The target was a sensor histidine kinase from Desulfobacterales, or possibly one domain of it. Its site was a largely helical surface, with a hydrophobic stretch bordered by polar and charged side chains, against which a 71-residue minibinder laid two helices.

Target sequence: MDINGENALKFSGKMTASISHELKNVLAIINENAGLLEDLCAMAEGGRPVDPGRIKTAAGKMIKQVQRGDRIISRLNKFAHSVDDLDCDVDVNDIILLVSGLSGRIALMRGINLETVQTSDPVIISTNPFLLETLIWLFLDFSMTAAGEGKTVSVTTGKQNENFVVRFSKLKGLAGMQRQSFPGENEESLLAALNATATVDSAAEEIVVSFN

Starting binder: SEENRERIRERIRELSSGFQILLANINAGLRRLDEGNIEELAEDFRQVLKNTEETVEVLEEVIEDLEEAFR

Predicted complex (target, then binder):
């Protein structure tokens, strides 16, 4: 297995673990509230009145968790389909939303606020979707470290000098990091496979990935 | 492999269906409450508990299949 395959495997493992934890949490909260409701209803069968407001509150919590679970499953489905084609047209904005969504719990645990500034313009490229996701994850992971005291990473798309770009910005800790440690061999191998280049700009507090 | 990817997609659809069944049972309980039919609410929520267990089992299968497919 080559270096790109190893990085894709590590990415997959992290995303699978994150999805598992989030969905188990959703189901646990549903279980707790359903158990509470069963207990309240059993008390009513024993002659104690049941407050309909408590039932509605607990049911509302469960519905909210079902909605949260639906969003996680939608991302899981998109993630699982990422390996269907080795080369297809993708909207880079969709890939950013997917990876950012999959990374939400990881970012939360690291104390990082992830901002995605979505433009109305599609950014369509022909690429390997799974490798692109892996690249976006590696850059996002580094950017979360580079966020520093700002504790924010902003991910946007755009066009610069006729090339589509992905910009990781608000990296207030970037100047304090060795530029030679990123992009490293792992990132350069993916960039090469995706016909992309990267620029680290400490003064602008951003990293820019450009697709040729 | 294509067989593994299709199996994973089927299990993800199963997972999604499990969540839709949970929602349906919760809403059935709420409708029953609004109609004043308290006597059957416990069964609605026992059904939610059962469906939750089944959905956890499907989730575990999805996770196992994903981990296998990526090895």
């Amino acid at each position: 297995m080559d270096i790109n395959g190893e990085n894709a495997l590590k990415f997959s493992g992290k995303m699978t673990a994150s999805i598992s934890h989030e969905l188990k949490n959703v189901l646990a909260i549903i279980n707790e509230n359903a158990g509470l409701l069963e207990d309240l209803c059993a008390m009513a069968e024993g002659g104690r009145p049941v407050d309909p407001g408590r039932i509605k509150t607990a049911a509302g919590k469960m519905i909210k968790q079902v909605q949260r679970g639906d969003r996680i499953i939608s991302r899981l489905n998109k993630f699982a389909h990422s390996v269907d084609d080795l080369d297809c047209d993708v909207d880079v904005n969709d890939i950013i939303l997917l990876v950012s969504g999959l990374s939400g719990r990881i970012a939360l645990m690291r104390g990082i606020n992830l901002e995605t500034v979505q433009t109305s313009d599609p950014v369509i490229i022909s690429t390997n979707p799974f490798l692109l996701e892996t690249l976006i994850w590696l850059f996002l992971d580094f950017s979360m470290t580079a966020a520093g005291e700002g504790k924010t990473v902003s991910v946007t798309t755009g066009k610069q000098n006729e090339n589509f770009v992905v910009r990781f910005s608000k990296l207030k800790g970037l100047a304090g990091m060795q530029r030679q440690s990123f992009p490293g061999e792992n990132e350069e191998s993916l960039l090469a496979a995706l016909n992309a280049t990267a620029t680290v700009d400490s003064a602008a507090e951003e990293i820019v990935v450009s697709f040729n | 492999s294509e067989e593994n990817r299709e199996r994973i997609r089927e299990r993800i659809r199963e997972l999604s269906s499990g969540f839709q069944i949970l929602l349906a049972n919760i809403n059935a309980g709420l409708r029953r409450l609004d109609e004043g039919n308290i006597e059957e609410l416990a069964e609605d929520f026992r059904q939610v508990l059962k469906n939750t267990e089944e959905t956890v089992e499907v989730l575990e299968e999805v996770i196992e299949d994903l981990e296998e497919a990526f090895r």

All structures and outcomes were computed rather than measured. Each trial altered the current lead, initially the starting binder, and was judged against it.

The first trial, p.Leu15Gln, replaced a first-helix leucine resting on target Ile73. Under this change, predicted binding was far worse. Glutamine still reached Ile73, but its amide probably suited that nonpolar neighbor poorly. Binder Phe70 also lost target Phe79.

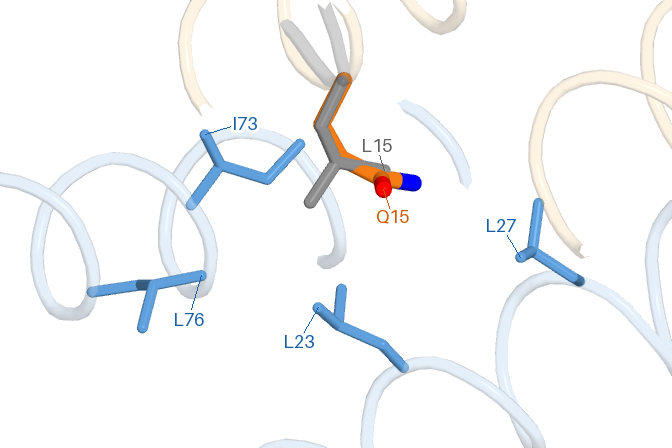
p.Leu15Gln near target Leu23, Leu27, Ile73 and Leu76, with the old side chain gray, the new one orange and target residues blue. Each close-up shows one of several predicted models, with close polar atoms joined by dashes; a bond that most other predictions lack is treated as absent in the text.

Further along that helix, p.Ile26Val shortened a side chain lying against target Ala59, Met62 and Ile63. It likely disfavored complex formation. Valine kept those partners but presumably filled the space less well.

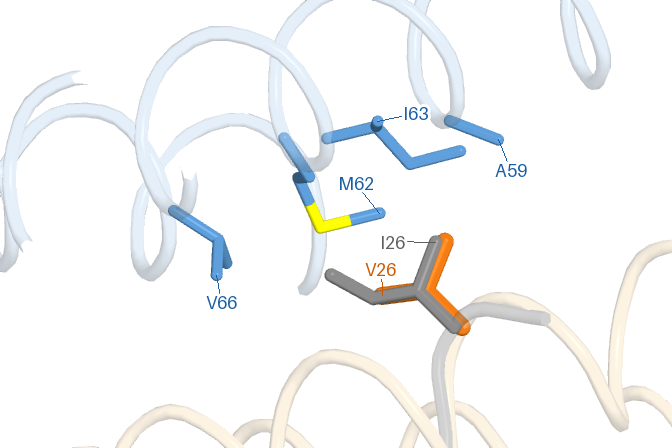
p.Ile26Val with target Ala59, Met62, Ile63 and Val66.

On the second helix, p.Ala42Arg replaced an alanine touching target Cys41. The predicted effect was stronger binding, and this design became the current lead. Arginine lay along target Glu38, Cys41 and Ala42 and formed salt bridges with Glu38 and Glu45, suggesting that a long, positive side chain suited this acidic patch. Binder Ile38 also gained contact with Cys41.

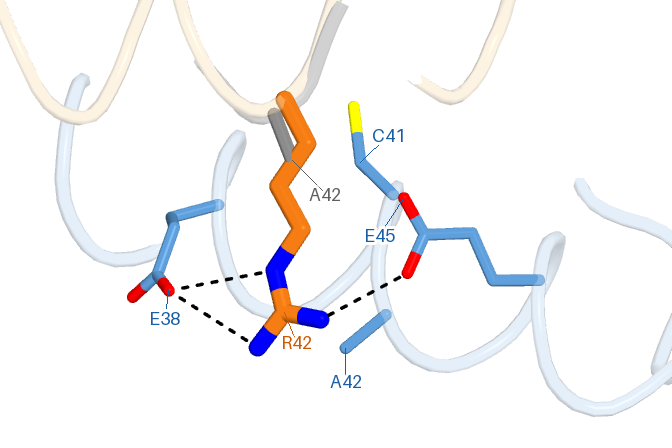
p.Ala42Arg with target Glu38, Cys41, Ala42 and Glu45.

The new lead then received p.Ile26Val, again trimming the contact with target Ala59, Met62 and Ile63. Its predicted affinity fell. The partners were unchanged, as before, consistent with valine being slightly too small.

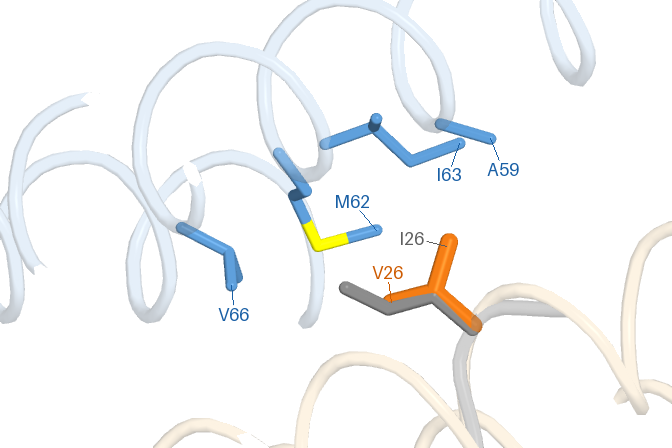
p.Ile26Val beside target Ala59, Met62, Ile63 and Val66.

Next, p.Arg9Met removed a first-helix arginine that packed against and hydrogen-bonded to target His81 and paired with Asp84. Modelled binding was essentially unaffected, and the lead kept arginine. Methionine lay against target Ala80 and His81, so either this packing compensated or the polar bonds contributed little.

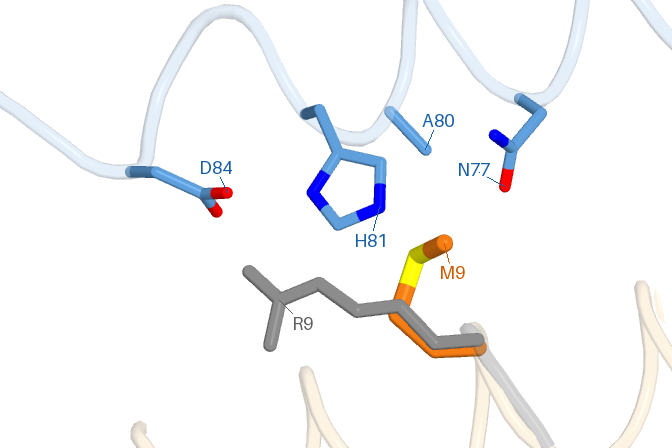
p.Arg9Met with target Asn77, Ala80, His81 and Asp84.

The pair p.Ile38Leu + p.Thr52Ala altered second-helix residues touching target Cys41 and, for the threonine, Leu27 and Asn31. It likely disfavored complex formation strongly. Leucine shifted to target Ala44, alanine only grazed the threonine's partners, and binder Arg42 lost its salt bridge to target Glu38. Any of these losses could have mattered.

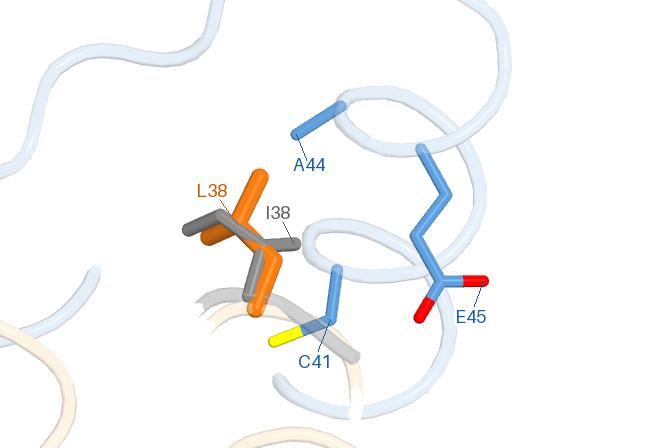
p.Ile38Leu with target Cys41, Ala44 and Glu45.

Near the start of the second helix, p.Glu39Pro replaced a glutamate that just brushed target Glu45. Binding was predicted to be neither stronger nor weaker, so the lead stood. Proline was equally peripheral, though binder Ile38 picked up target Ala44. Helices often tolerate proline in their first turn.

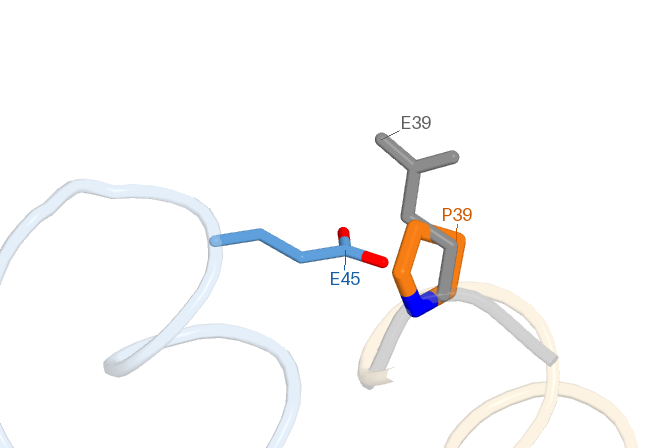
p.Glu39Pro with target Glu45.

With p.Leu15Arg + p.Phe19Leu, the binder changed both its leucine on target Ile73 and a phenylalanine set among target Val26, Leu27, Val66, Gly69 and Ile73. Predicted affinity fell sharply. The complex could not be modelled reliably, so the new contacts were unknown. A charge beside a hydrophobic surface and the loss of the ring were both plausible causes.

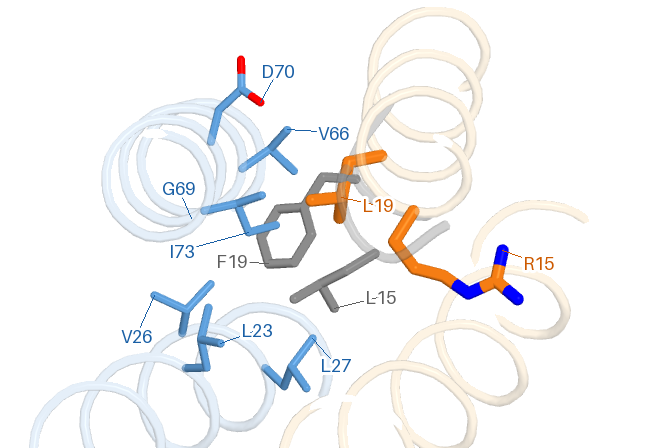
p.Leu15Arg + p.Phe19Leu with target Val26, Leu27, Val66, Gly69 and Ile73.

At the binder's C-terminal end, p.Phe70Ile removed a ring touching target Ser12, Phe79 and Phe130. Computed binding was worse. Isoleucine met target Leu9 and Ser12 but neither phenylalanine, suggesting that aromatic packing mattered here.

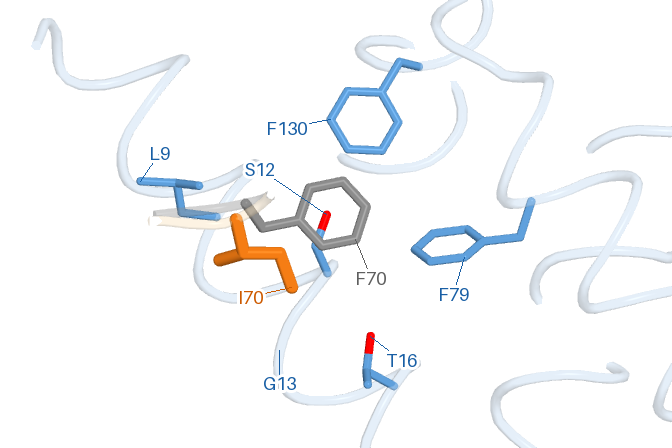
p.Phe70Ile with target Leu9, Ser12, Phe79 and Phe130.

The change p.Arg42Trp replaced the arginine bridging target Glu38 and Glu45. It likely hindered complex formation severely. Tryptophan settled against target Leu40, Cys41, Ala44 and Ile55, while binder Ile38, Leu41 and Phe45 all lost Cys41. The bulky ring probably disrupted local packing as well as forfeiting the salt bridges, and a new bridge from binder Arg46 to target Glu45 did not make up for it.

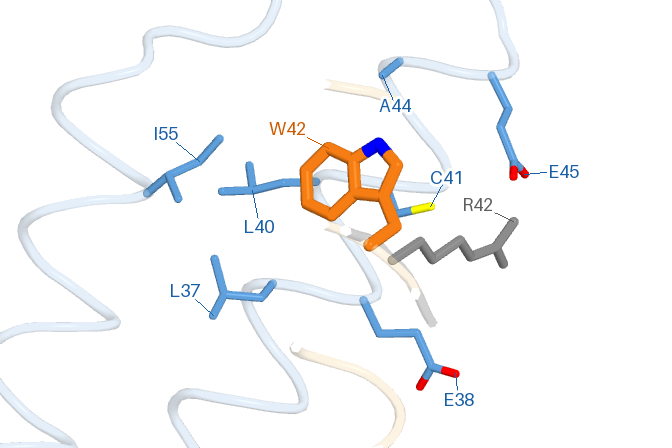
p.Arg42Trp with target Glu38, Leu40, Cys41, Ala44, Glu45 and Ile55.

Then p.Ile63Lys put a charge where the second helix met target Thr16 and Ser20. The expected effect was weaker binding. Lysine lost Thr16 and came close to target Lys24, where repulsion may have outweighed a new salt bridge between that residue and binder Glu60.

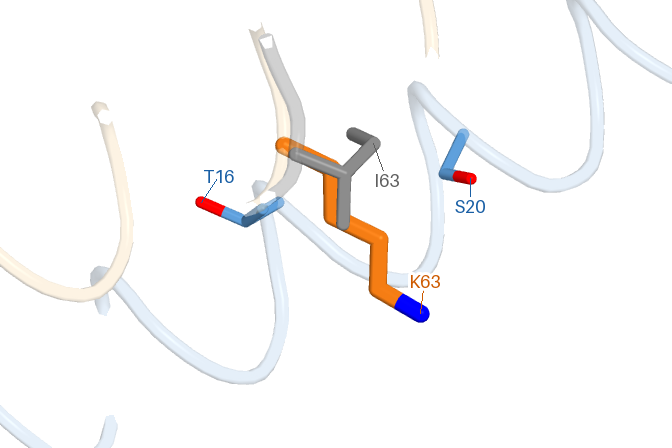
p.Ile63Lys with target Thr16 and Ser20.

Through p.Phe19Trp, the binder enlarged the ring seated among target Val26, Leu27, Val66, Gly69 and Ile73. Its predicted affinity dropped steeply. Tryptophan reached target Leu23 and Asp70 but left Val66. Binder Gln20 lost its hydrogen bond to Asp70, and binder Leu23 and Ile26 lost target Ile63 and Ala59, respectively, as though the larger ring had nudged the helix out of place.

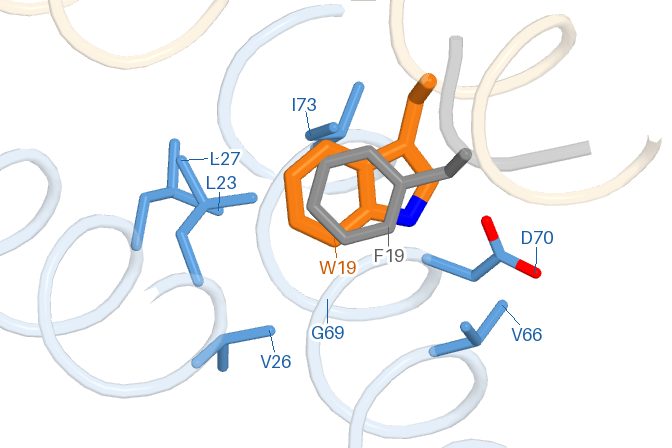
p.Phe19Trp with target Leu23, Val26, Leu27, Val66, Asp70 and Ile73.

The next trial, p.Leu59Asp, replaced a second-helix leucine lying on target Leu23 and Lys24. Under it, predicted binding was much worse. Aspartate retained only Leu23 and made no salt bridge with the lysine, probably leaving an uncompensated charge against a hydrophobic surface.

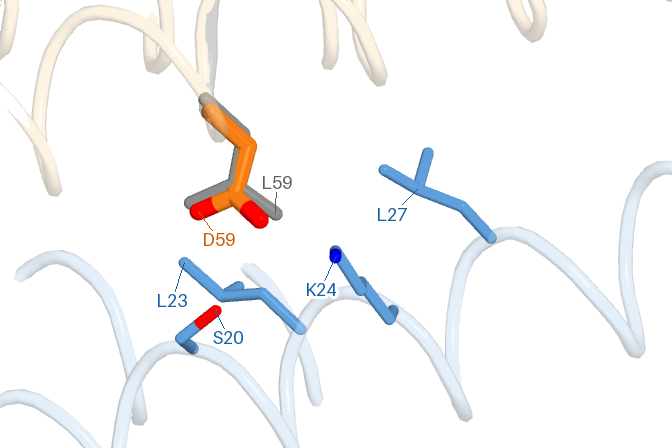
p.Leu59Asp with target Ser20, Leu23, Lys24 and Leu27.

In p.Glu39Arg + p.Leu49Ala, the glutamate had grazed target Glu45, while the leucine had covered target Asn31, Ala34 and Gly35. The pair likely disfavored complex formation. Arginine stayed marginal, alanine scarcely reached Asn31 and Ala34, and binder Arg42 lost its bridge to target Glu38. Reduced packing was a plausible cause, but neither change was tested alone.

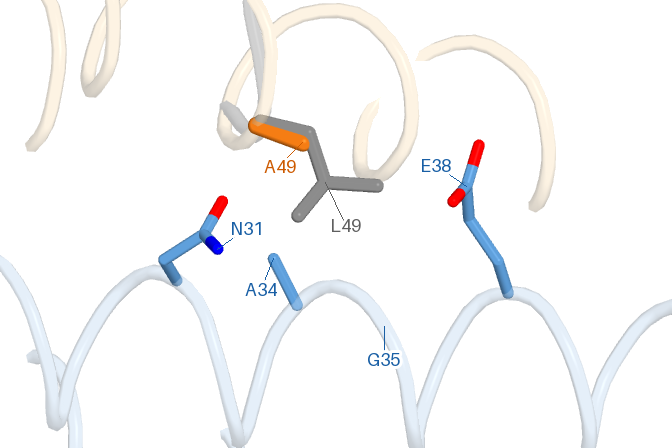
p.Leu49Ala with target Asn31, Ala34, Gly35 and Glu38.

The combination p.Arg13Pro + p.Glu67Tyr altered a first-helix arginine with no persistent target contact and a second-helix glutamate that brushed target Thr16. The predicted effect was stronger binding, and both changes entered the current lead. Tyrosine packed against Thr16, binder Leu66 gained target Leu76, and proline made no lasting contact. The added packing may have helped, but proline can bend a helix, and credit could not be assigned to either change.

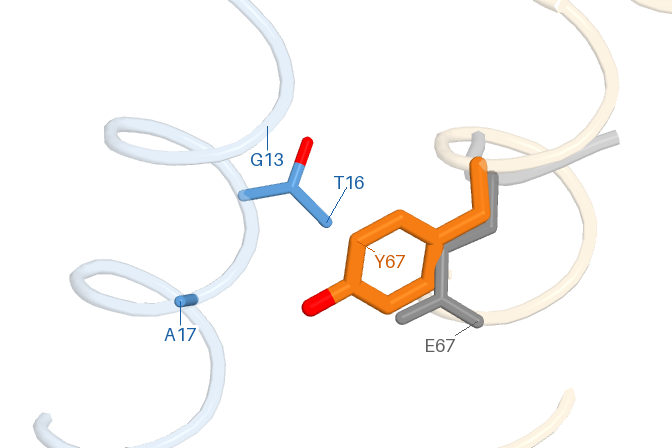
p.Glu67Tyr with target Gly13, Thr16 and Ala17.

That lead was modified by p.Asn37Asp + p.Glu39Arg, at a loop asparagine without steady target contact and the glutamate skimming target Glu45. Predicted affinity fell. Both positions remained peripheral, so the contacts did not explain the result.

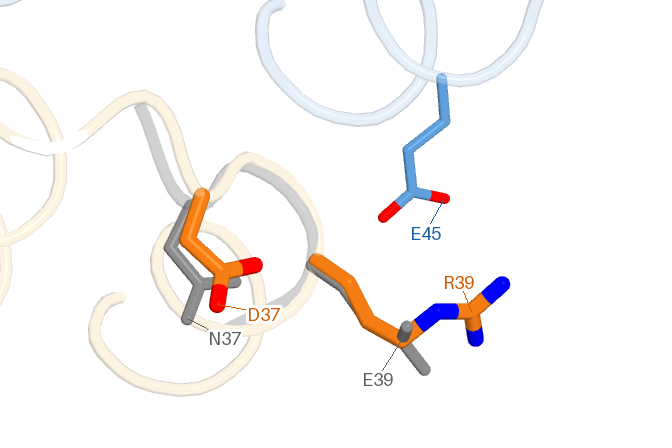
p.Asn37Asp + p.Glu39Arg with target Glu45.

With p.Ile26Phe, a ring replaced the isoleucine on target Ala59, Met62 and Ile63. Predicted binding was far worse, and no dependable binding arrangement emerged. Taken with the valine trials, this suggested a space closely matched to isoleucine.

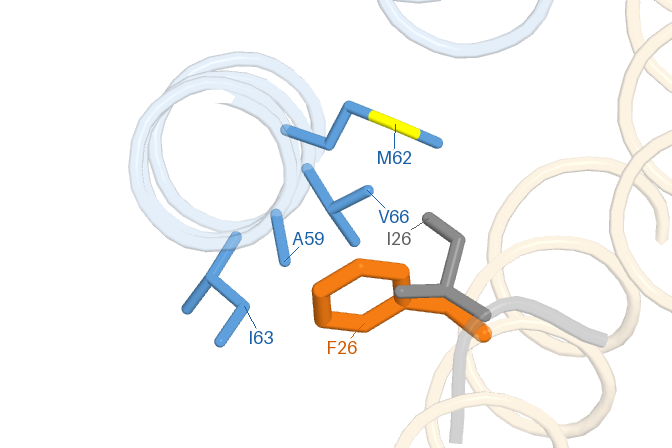
p.Ile26Phe with target Ala59, Met62, Ile63 and Val66.

The best design overall carried p.Arg13Pro + p.Ala42Arg + p.Glu67Tyr. It was predicted to bind better than the starting binder, with a confidently modelled interface.

Final binder: SEENRERIRERIPELSSGFQILLANINAGLRRLDEGNIEELREDFRQVLKNTEETVEVLEEVIEDLYEAFR

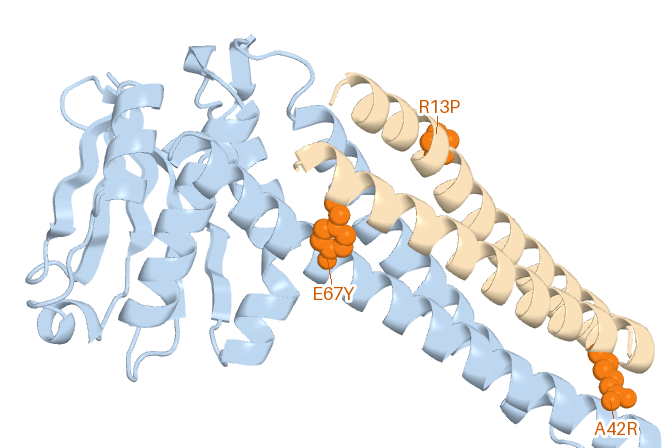
The final complex, with the target pale blue, the binder pale orange and the side chains of p.Arg13Pro + p.Ala42Arg + p.Glu67Tyr as orange spheres.

For this target, the predictions favored closely fitted hydrophobic side chains along both binder helices. On the first, these were Leu15 against target Ile73, Phe19 among target Val26, Leu27 and Val66, and Ile26 against target Ala59, Met62 and Ile63. On the second, they were Leu59 over target Leu23, Ile63 over target Thr16, and aromatic Phe70 beside target Phe79 and Phe130. Positive charge was favored at binder position 42, within reach of target Glu38 and Glu45. Evidence for binder Tyr67 and Pro13, and for keeping Ile38, Leu49 and Thr52, came only from paired changes, while position 9 tolerated methionine and position 39 proline. The predictions argued against polar or charged replacements at binder positions 15, 59 and 63, oversized rings at 19, 26 and 42, and smaller side chains at 26 and 70.